# Fitting a helical minibinder to a DUF4440 protein

An exposed hydrophobic patch bordered by charged loops poses a double problem. A binder must cover the nonpolar side chains closely enough to exclude water, while leaving nearby polar groups either solvated or supplied with hydrogen-bond partners. Here the patch belongs to a DUF4440 domain-containing protein from the Terrabacteria group, and the binder is a three-helix protein of 65 residues. Every structure and outcome below reflects a computational prediction of the interface, not a laboratory measurement.

Target sequence: MTTQDETAVRAVIKAFIDSWNRHDMRTLAALFAEDADFVDVFGNWFNDRIAIERALTQRHATVFQNSQFTEKDVAVRFHKLDLAIVHAVIELSGAVDRQGHQLPPSLGVITSVIEGVEGGWQIIALQNTAVAAQKPPAT

Starting binder: SSEEELFSAVRDYAKAMMNGDEISDETEKRLLSMVKKYRKENGDDSDSEEDVLRSLLKLIAKFIA

Predicted complex (target, then binder):
Amino acid sequence: MTTQDETAVRAVIKAFIDSWNRHDMRTLAALFAEDADFVDVFGNWFNDRIAIERALTQRHATVFQNSQFTEKDVAVRFHKLDLAIVHAVIELSGAVDRQGHQLPPSLGVITSVIEGVEGGWQIIALQNTAVAAQKPPAT
Amino acid sequence: SSEEELFSAVRDYAKAMMNGDEISDETEKRLLSMVKKYRKENGDDSDSEEDVLRSLLKLIAKFIA
């Protein structure tokens, strides 16, 4: 891993956020490997770039149509020279329910696996975890 | 428990909303009723439609972040 590699991996995360905020899911999906895994906060599993683009396009036509991601923190760790594990703390704002009522902002942690390939870095797996989505332990 | 039932129902509703699944008016009405009951059990005497809706939106947001 090098400083150039860390910068490149962080640029993938920035491109993800920027594409989300423009609601350009074709560009966002192009950040993923052709056979990448995307698992959302509910456990819905999309297992290639085409499925990812289709699912996110539908969501950006509805619940996320006016939403914004705000980056709060990004931690990058290289497991191998060509493999990074990234944890991004992201605030989601502007999401709406079915009637258009705006939801309050909320936090998520997006964990992604980003692989170096010829020509750059791409997301091969991504999992979103909602902060405070878990109920307290039962007593 | 009624708290566990509410959170499970909110999670299922948020998942259906995210996936673009059809959600009936009856399902939404039932969910709002559960939120109203939860608020009352937790000492909130206000049952205005606006306050109940605001509580529901807060719960949904915790599942879609």

Binder helix 1 lies across target Phe42 and Arg59, while helix 3 runs along target His101, Leu103 and Pro104. Each candidate is built from, and compared with, the baseline: the best design so far.

## The end of helix 3 and the rim of the site

Candidate 1 is Ala61Ser/Lys62Tyr/Phe63Val. Binder Ala61 touches target Pro104 and makes a backbone hydrogen bond to target Ser106, binder Lys62 grazes target residues 130 to 133, and binder Phe63 rests against target Phe42. Predicted affinity is about the same, so the baseline stays. The serine keeps the hydrogen bond, the tyrosine reaches target Ala132, Pro136 and Pro137, and the valine only brushes target Val41 and Phe42. Gains and losses may cancel.

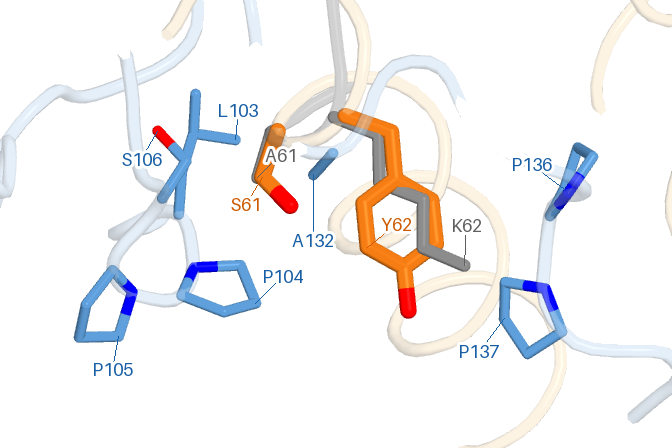
Lys62Tyr and Ala61Ser near target Pro104, Ser106 and Pro136, with old side chains in gray, new ones in orange and target residues in blue. Throughout, dashed lines are the polar contacts of just the one model drawn; the description keeps to bonds found in a majority of the models.

Candidate 2, Phe7Asp, replaces a helix 1 residue that has no consistent contact with the target. Computed binding hardly moves. The aspartate finds no partner either, which probably explains why so large a chemical change matters so little.

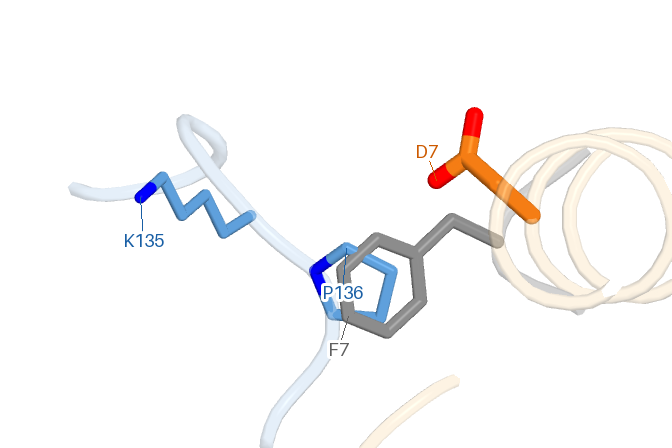
Phe7Asp with target Lys135 and Pro136.

Candidate 3 is Lys62Ser alone, at the position that skims target residues 130 to 133. It ranks better and becomes the baseline. The serine settles against target Ala133, and binder Leu59 now meets target Pro136. Removing a flexible, charged side chain may let this mostly nonpolar stretch approach more closely, although tyrosine, alongside other replacements, brought no net gain.

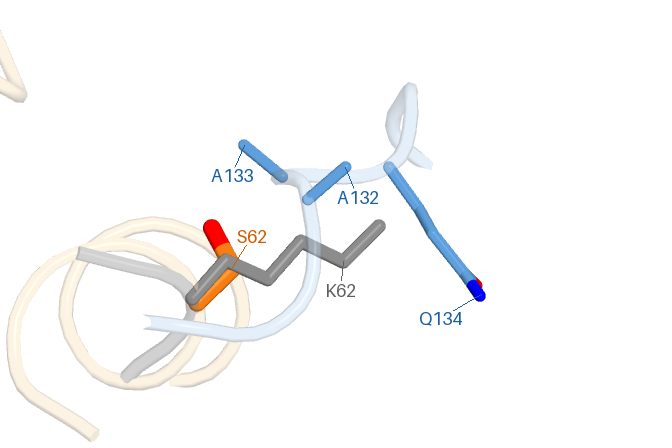
Lys62Ser beside target Ala132, Ala133 and Gln134.

## Helix 1 and the surfaces around target Phe42

Candidate 4 is Glu3Asp/Lys15Val/Tyr38Phe. In the baseline, binder Glu3 forms a salt bridge with target Lys135, binder Lys15 lies against target Phe42, and binder Tyr38 touches target Pro136. Computed binding goes down sharply, and Lys62Ser remains the only replacement carried forward. The valine still reaches target Phe42, but the aspartate and phenylalanine lose their partners. Valine's poor helix propensity could also contribute, though these effects cannot be separated.

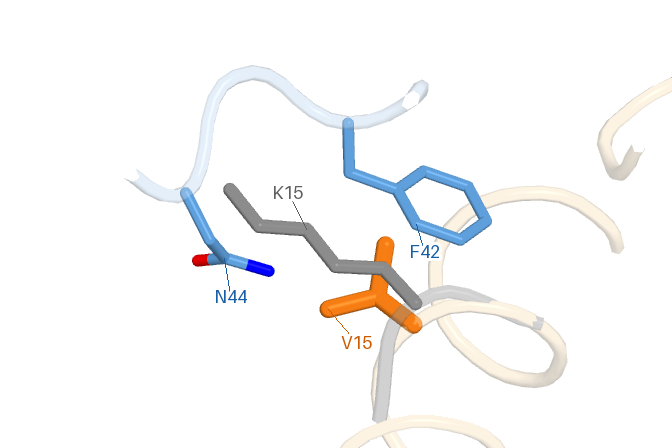
Lys15Val with target Phe42 and Asn44.

Candidate 5, Met18Val, alters a residue nestled among target Phe42, Arg59 and Phe64. The ranking is essentially unchanged. Valine keeps the first two partners and exchanges target Phe64 for Val63, suggesting that a shorter hydrophobic side chain can serve here. Binder Glu3 also loses its packing with target Lys135 at no evident cost.

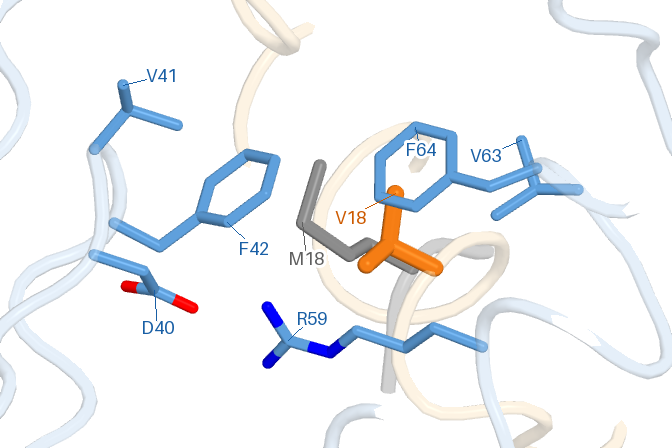
Met18Val among target Phe42, Arg59, Val63 and Phe64.

In candidate 6, Asp25Glu/Ile60Val/Phe63Leu, the original residues respectively graze target Arg98, touch target Leu103 and lean on target Phe42. Predicted affinity is lower. The glutamate has no lasting partner, the valine retains target Leu103, and the leucine only brushes target Phe42 and its neighbors. Binder Ile23 also loses its backbone hydrogen bond to target Arg98. Trimming two hydrophobic residues together may loosen the fit, since a smaller residue at binder position 63 was tolerated in candidate 1.

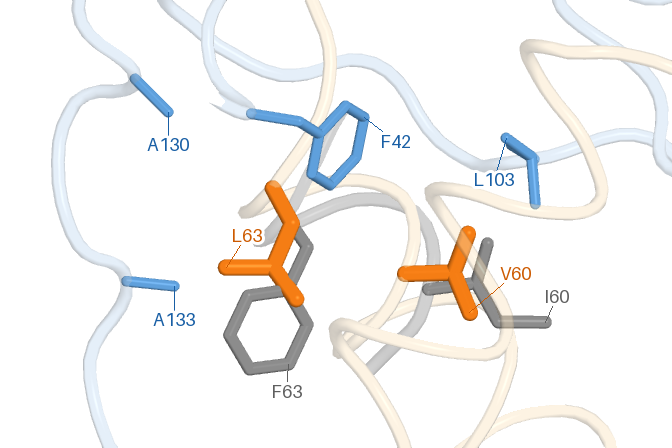
Phe63Leu and Ile60Val with target Phe42, Leu103 and Ala130.

Candidate 7 combines Met18Val/Asp44Leu/Ala65Asn. Binder Met18 sits by target Phe42, Arg59 and Phe64, and binder Asp44 touches target Thr139. The binder's terminal Ala65 contacts target Ser106, Leu107 and Ala130, with a backbone hydrogen bond to target Asn128. This candidate ranks level with the baseline. The valine behaves as before, the leucine meets target Ala138, and the asparagine touches target Gly108 and adds a hydrogen bond to Asn128. Binder Arg11 and Phe63 lose target Phe42, perhaps offsetting that gain.

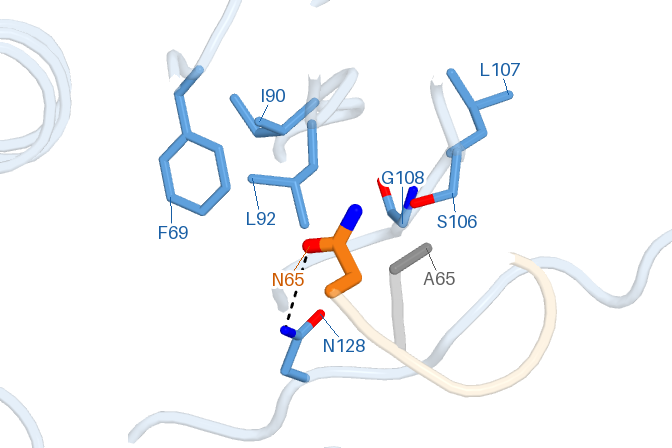
Ala65Asn with target Ser106, Leu107, Gly108 and Asn128.

Candidate 8 is Phe7Glu/Arg11Trp/Asn19Thr. In this baseline, binder Phe7 contacts target Lys135 and Pro136, binder Arg11 lies on target Phe42, and binder Asn19 hydrogen-bonds to target Asn44 and Arg59. The combination is predicted to destabilize the complex. Tryptophan keeps the contact with target Phe42, but the glutamate is unpaired and threonine no longer makes the hydrogen bonds. Losing the reach of asparagine's amide is a plausible cause, though it is not tested alone.

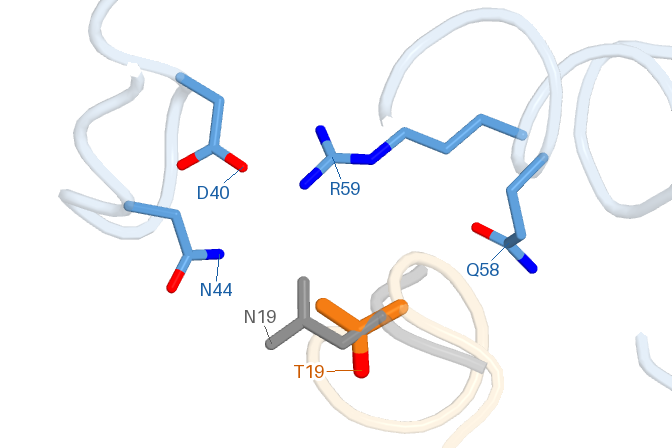
Asn19Thr with target Asn44, Gln58 and Arg59.

Candidate 9, Phe7Met/Ala14Val/Leu57Asn, changes the binder's contacts with target Lys135 and Pro136, with target Phe42, and with target His101 and Leu103, respectively. It ranks far worse, and no reliable bound arrangement emerges. With no contacts to inspect, we can only infer that valine may crowd target Phe42, or that asparagine is too polar to cover target Leu103.

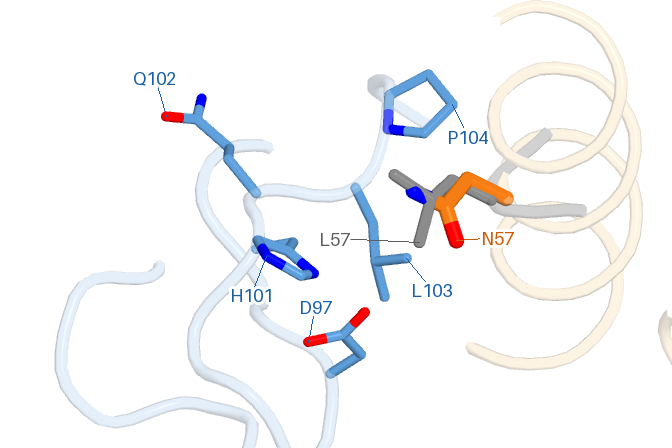
Leu57Asn with target Asp97, His101 and Leu103.

Candidate 10 is Met17Asn/Met18Ala/Leu59Val. Binder Met17 touches target Asp97, binder Met18 covers target Phe42, Arg59 and Phe64, and binder Leu59 meets target Pro136. Predicted affinity is much lower, and the binder's placement becomes uncertain. All three replacements remove hydrophobic surface. Alanine may be too small where valine sufficed, but the other changes could equally be responsible.

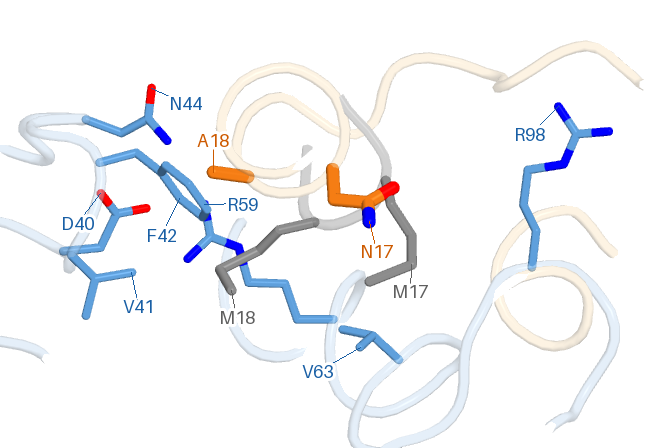
Met18Ala and Met17Asn, overlaid on the baseline's pose, with target Phe42, Arg59 and Arg98.

Candidate 11, Phe7Asp/Arg11Met/Met18Asp, replaces the ring beside target Lys135 and Pro136 and two side chains that cover target Phe42. Computed binding goes down steeply, leaving no trustworthy model of the complex. Phe7Asp was neutral in the starting design, so suspicion falls more on Met18Asp. It would put a carboxylate against aromatic rings and near target Asp40, a cost that target Arg59 may not repay.

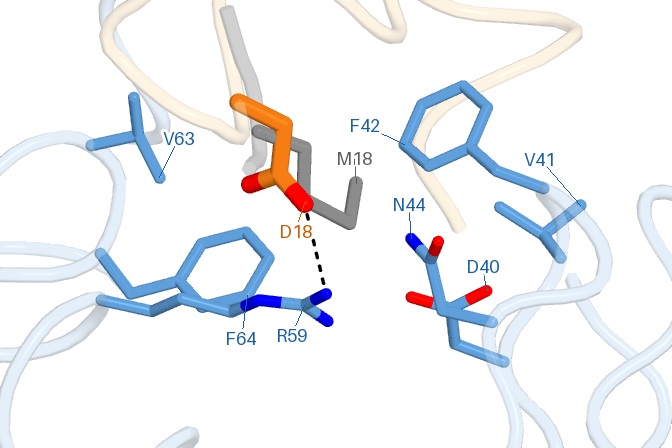
Met18Asp among target Asp40, Phe42, Arg59 and Phe64.

## Along the target loop from Asp97 to Pro104

Candidate 12 is Tyr13Lys/Leu53Phe/Ile60Leu. Binder Tyr13 lightly touches target Arg98, while binder Leu53 and Ile60 contact target His101 and Leu103, respectively. These replacements are predicted to destabilize the complex greatly, and the docking is unresolved. No contacts are available to explain this. Altered side-chain shapes might disturb either the interface or the binder's own core.

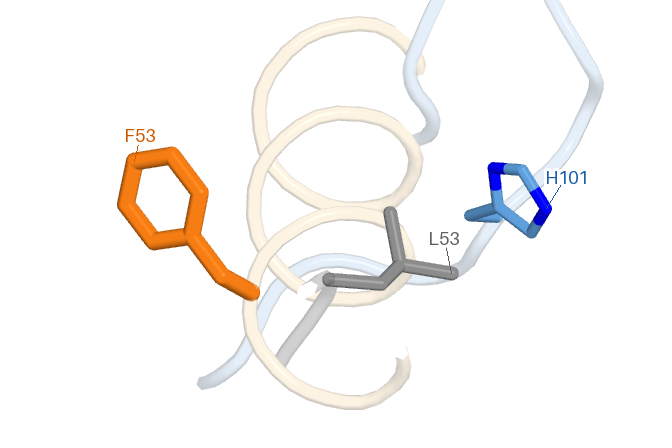
Leu53Phe, overlaid on the baseline's pose, beside target His101.

Candidate 13, Lys58Met, changes a side chain lying against target Pro104. Predicted affinity holds steady. Methionine keeps that contact, so the lysine's hydrocarbon portion probably matters more than its charge. Binder Glu3 and Phe7 lose their packing around target Lys135 without an apparent penalty.

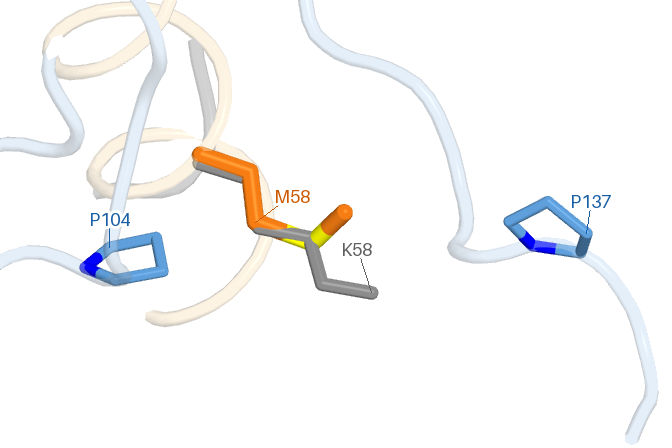
Lys58Met with target Pro104 and Pro137.

Candidate 14 is Ala14Ile/Asn19Ser/Ile64Phe. Binder Ala14 faces target Phe42, binder Asn19 bonds to target Asn44 and Arg59, and binder Ile64 fits among target Phe42, Leu92 and Leu103. The candidate ranks much worse and cannot be placed on the target with confidence. Two enlarged side chains may overfill the space around target Phe42, while serine may be too short for the hydrogen bonds.

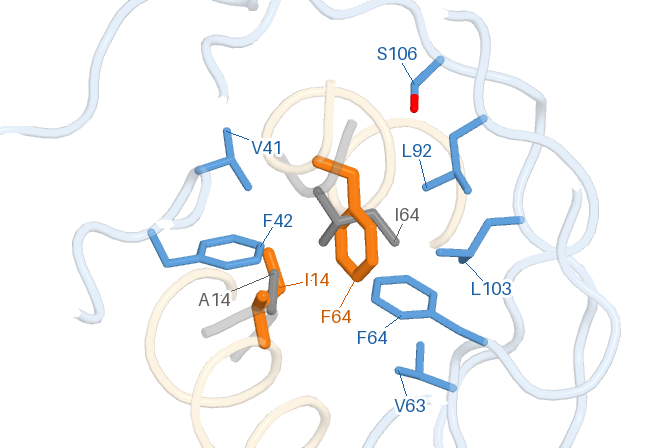
Ile64Phe and Ala14Ile with target Phe42, Phe64, Leu92 and Leu103.

Candidate 15 brings Glu28Leu/Leu53Lys/Ala65Gly. Binder Glu28 makes a salt bridge with target Arg98 and a hydrogen bond to target Gln99. Binder Leu53 touches target His101, and binder Ala65 sits by target Ser106, Leu107, Asn128 and Ala130. Computed binding stays about where it was. The leucine gives up both polar interactions, and the glycine makes only glancing contacts. The lysine, however, keeps target His101, forms a salt bridge with Asp97 and hydrogen-bonds to Gln99, which may compensate.

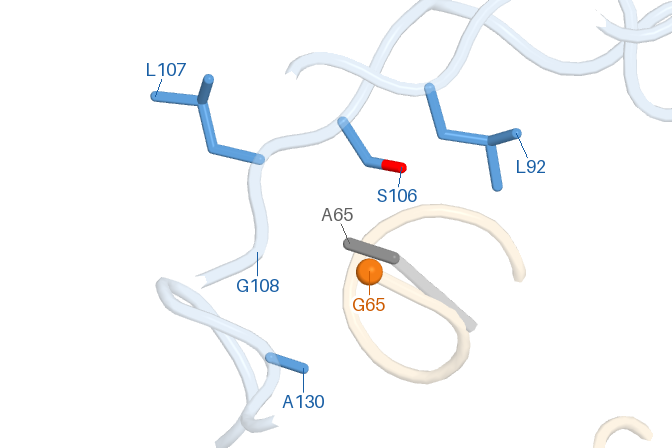
Ala65Gly with target Leu92, Ser106, Leu107 and Ala130.

Candidate 16, Ile23Tyr, replaces a loop residue that rests against target Arg98 and bonds to it through the backbone. It ranks neither better nor worse. Tyrosine maintains the packing, and binder Asp21 takes over the backbone hydrogen bond. This loop seems able to hold the arginine in more than one way.

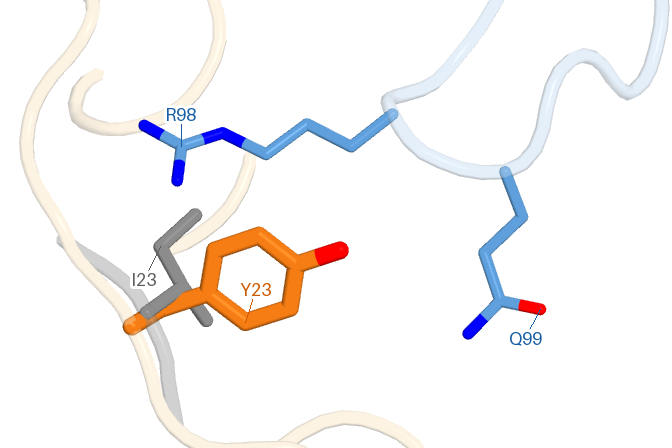
Ile23Tyr with target Arg98 and Gln99.

## The binder's C terminus and the flanking contacts

Candidate 17 is Val35Ala/Asp44Tyr/Ser62Lys. Binder Val35 has no regular target partner, binder Asp44 touches target Thr139, and binder Ser62 touches target Ala133. Predicted affinity is lower. The lysine still meets target Ala133, but neither alanine nor tyrosine engages the target. Binder Leu59 loses target Pro136, and binder Ile64 loses target Phe42. Restoring the lysine plausibly undoes the gain of candidate 3, though the other replacements may contribute.

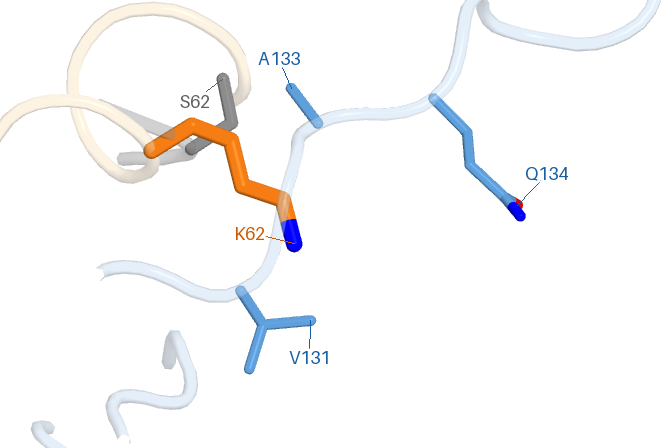
Ser62Lys with target Val131, Ala133 and Gln134.

Candidate 18 is Arg11Tyr/Ser24Ala/Ala65His. Binder Arg11 contacts target Phe42, binder Ser24 grazes target Arg98, and binder Ala65 touches target Ser106, Leu107 and Ala130 while bonding to Asn128. Computed binding goes up, and all three replacements enter the baseline. The tyrosine stays on target Phe42, and the alanine has no persistent contact.

The histidine reaches into a pocket lined by target Phe69, Ile90, Leu107, Gly108, Ile110 and Ala130. It hydrogen-bonds to the backbone of target Ile90 and Gly108, and to target Asn128. An imidazole can fill space while satisfying buried polar groups, which may be what alanine, glycine and asparagine do less well. This is the likeliest source of the gain, but no candidate isolates it.

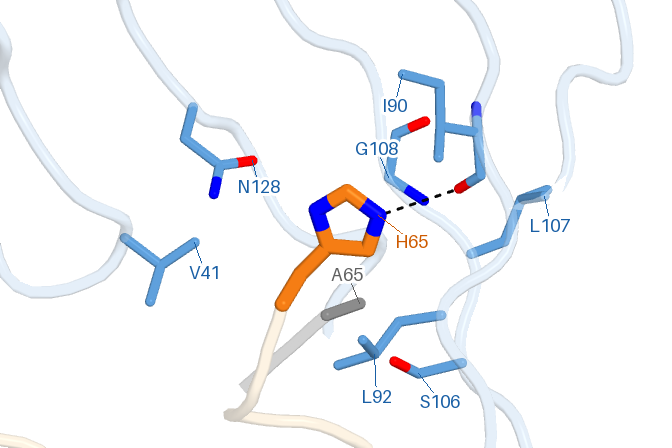
Ala65His with target Ile90, Leu107, Gly108 and Asn128.

Candidate 19, Glu28Asn, changes a residue that now touches target Gln99 and lies close to the like-charged target Asp97. Predicted affinity is effectively unchanged, and the baseline is kept. Asparagine preserves the contact with target Gln99 and removes the charge, so any repulsion at this edge is probably weak.

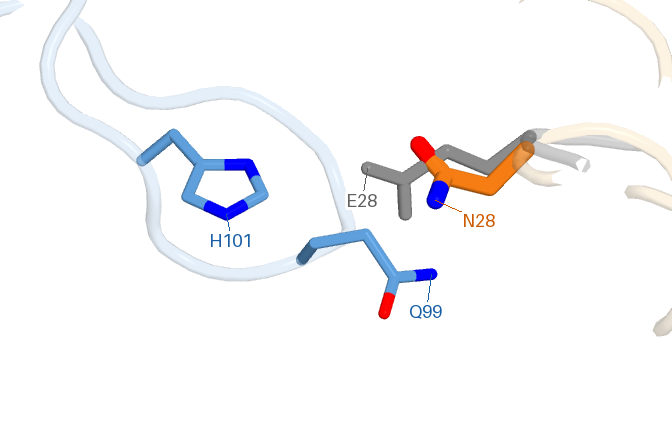
Glu28Asn with target Gln99 and His101.

## What the target wants from a binder

The best design is candidate 18, which carries Arg11Tyr/Ser24Ala/Lys62Ser/Ala65His. It ranks far better than the starting binder, and its interface is predicted with confidence.

Final binder: SSEEELFSAVYDYAKAMMNGDEIADETEKRLLSMVKKYRKENGDDSDSEEDVLRSLLKLIASFIH

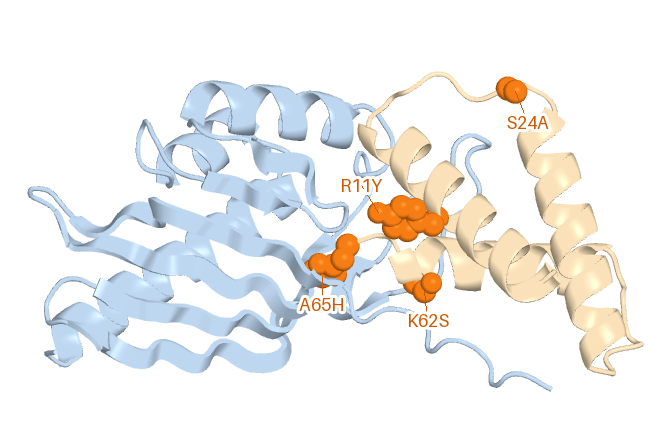
The final complex, with the target in pale blue, the binder in pale orange and the side chains that differ from the start as orange spheres.

The predictions favor a close hydrophobic fit around target Phe42, supplied by binder Tyr11, Ala14, Met18, Phe63, Ile64 and the hydrocarbon part of Lys15. Binder position 14 appears to need a small residue, and position 18 a medium-sized nonpolar one, either methionine or valine. Binder Leu57 and Ile60 cover target Leu103 and are best kept.

Polar groups are favored where they have well-placed partners: binder Asn19 at target Asn44 and Arg59, and binder His65 in the pocket by target Ile90, Gly108 and Asn128. Serine is preferred to lysine at binder position 62, while positions 23, 28 and 58 tolerate the single replacements tried.

The predictions argue against added bulk at binder positions 14 and 64, charge at 18, polarity at 57 and shortening at 19. Each of these cautions comes from combined replacements and remains an inference.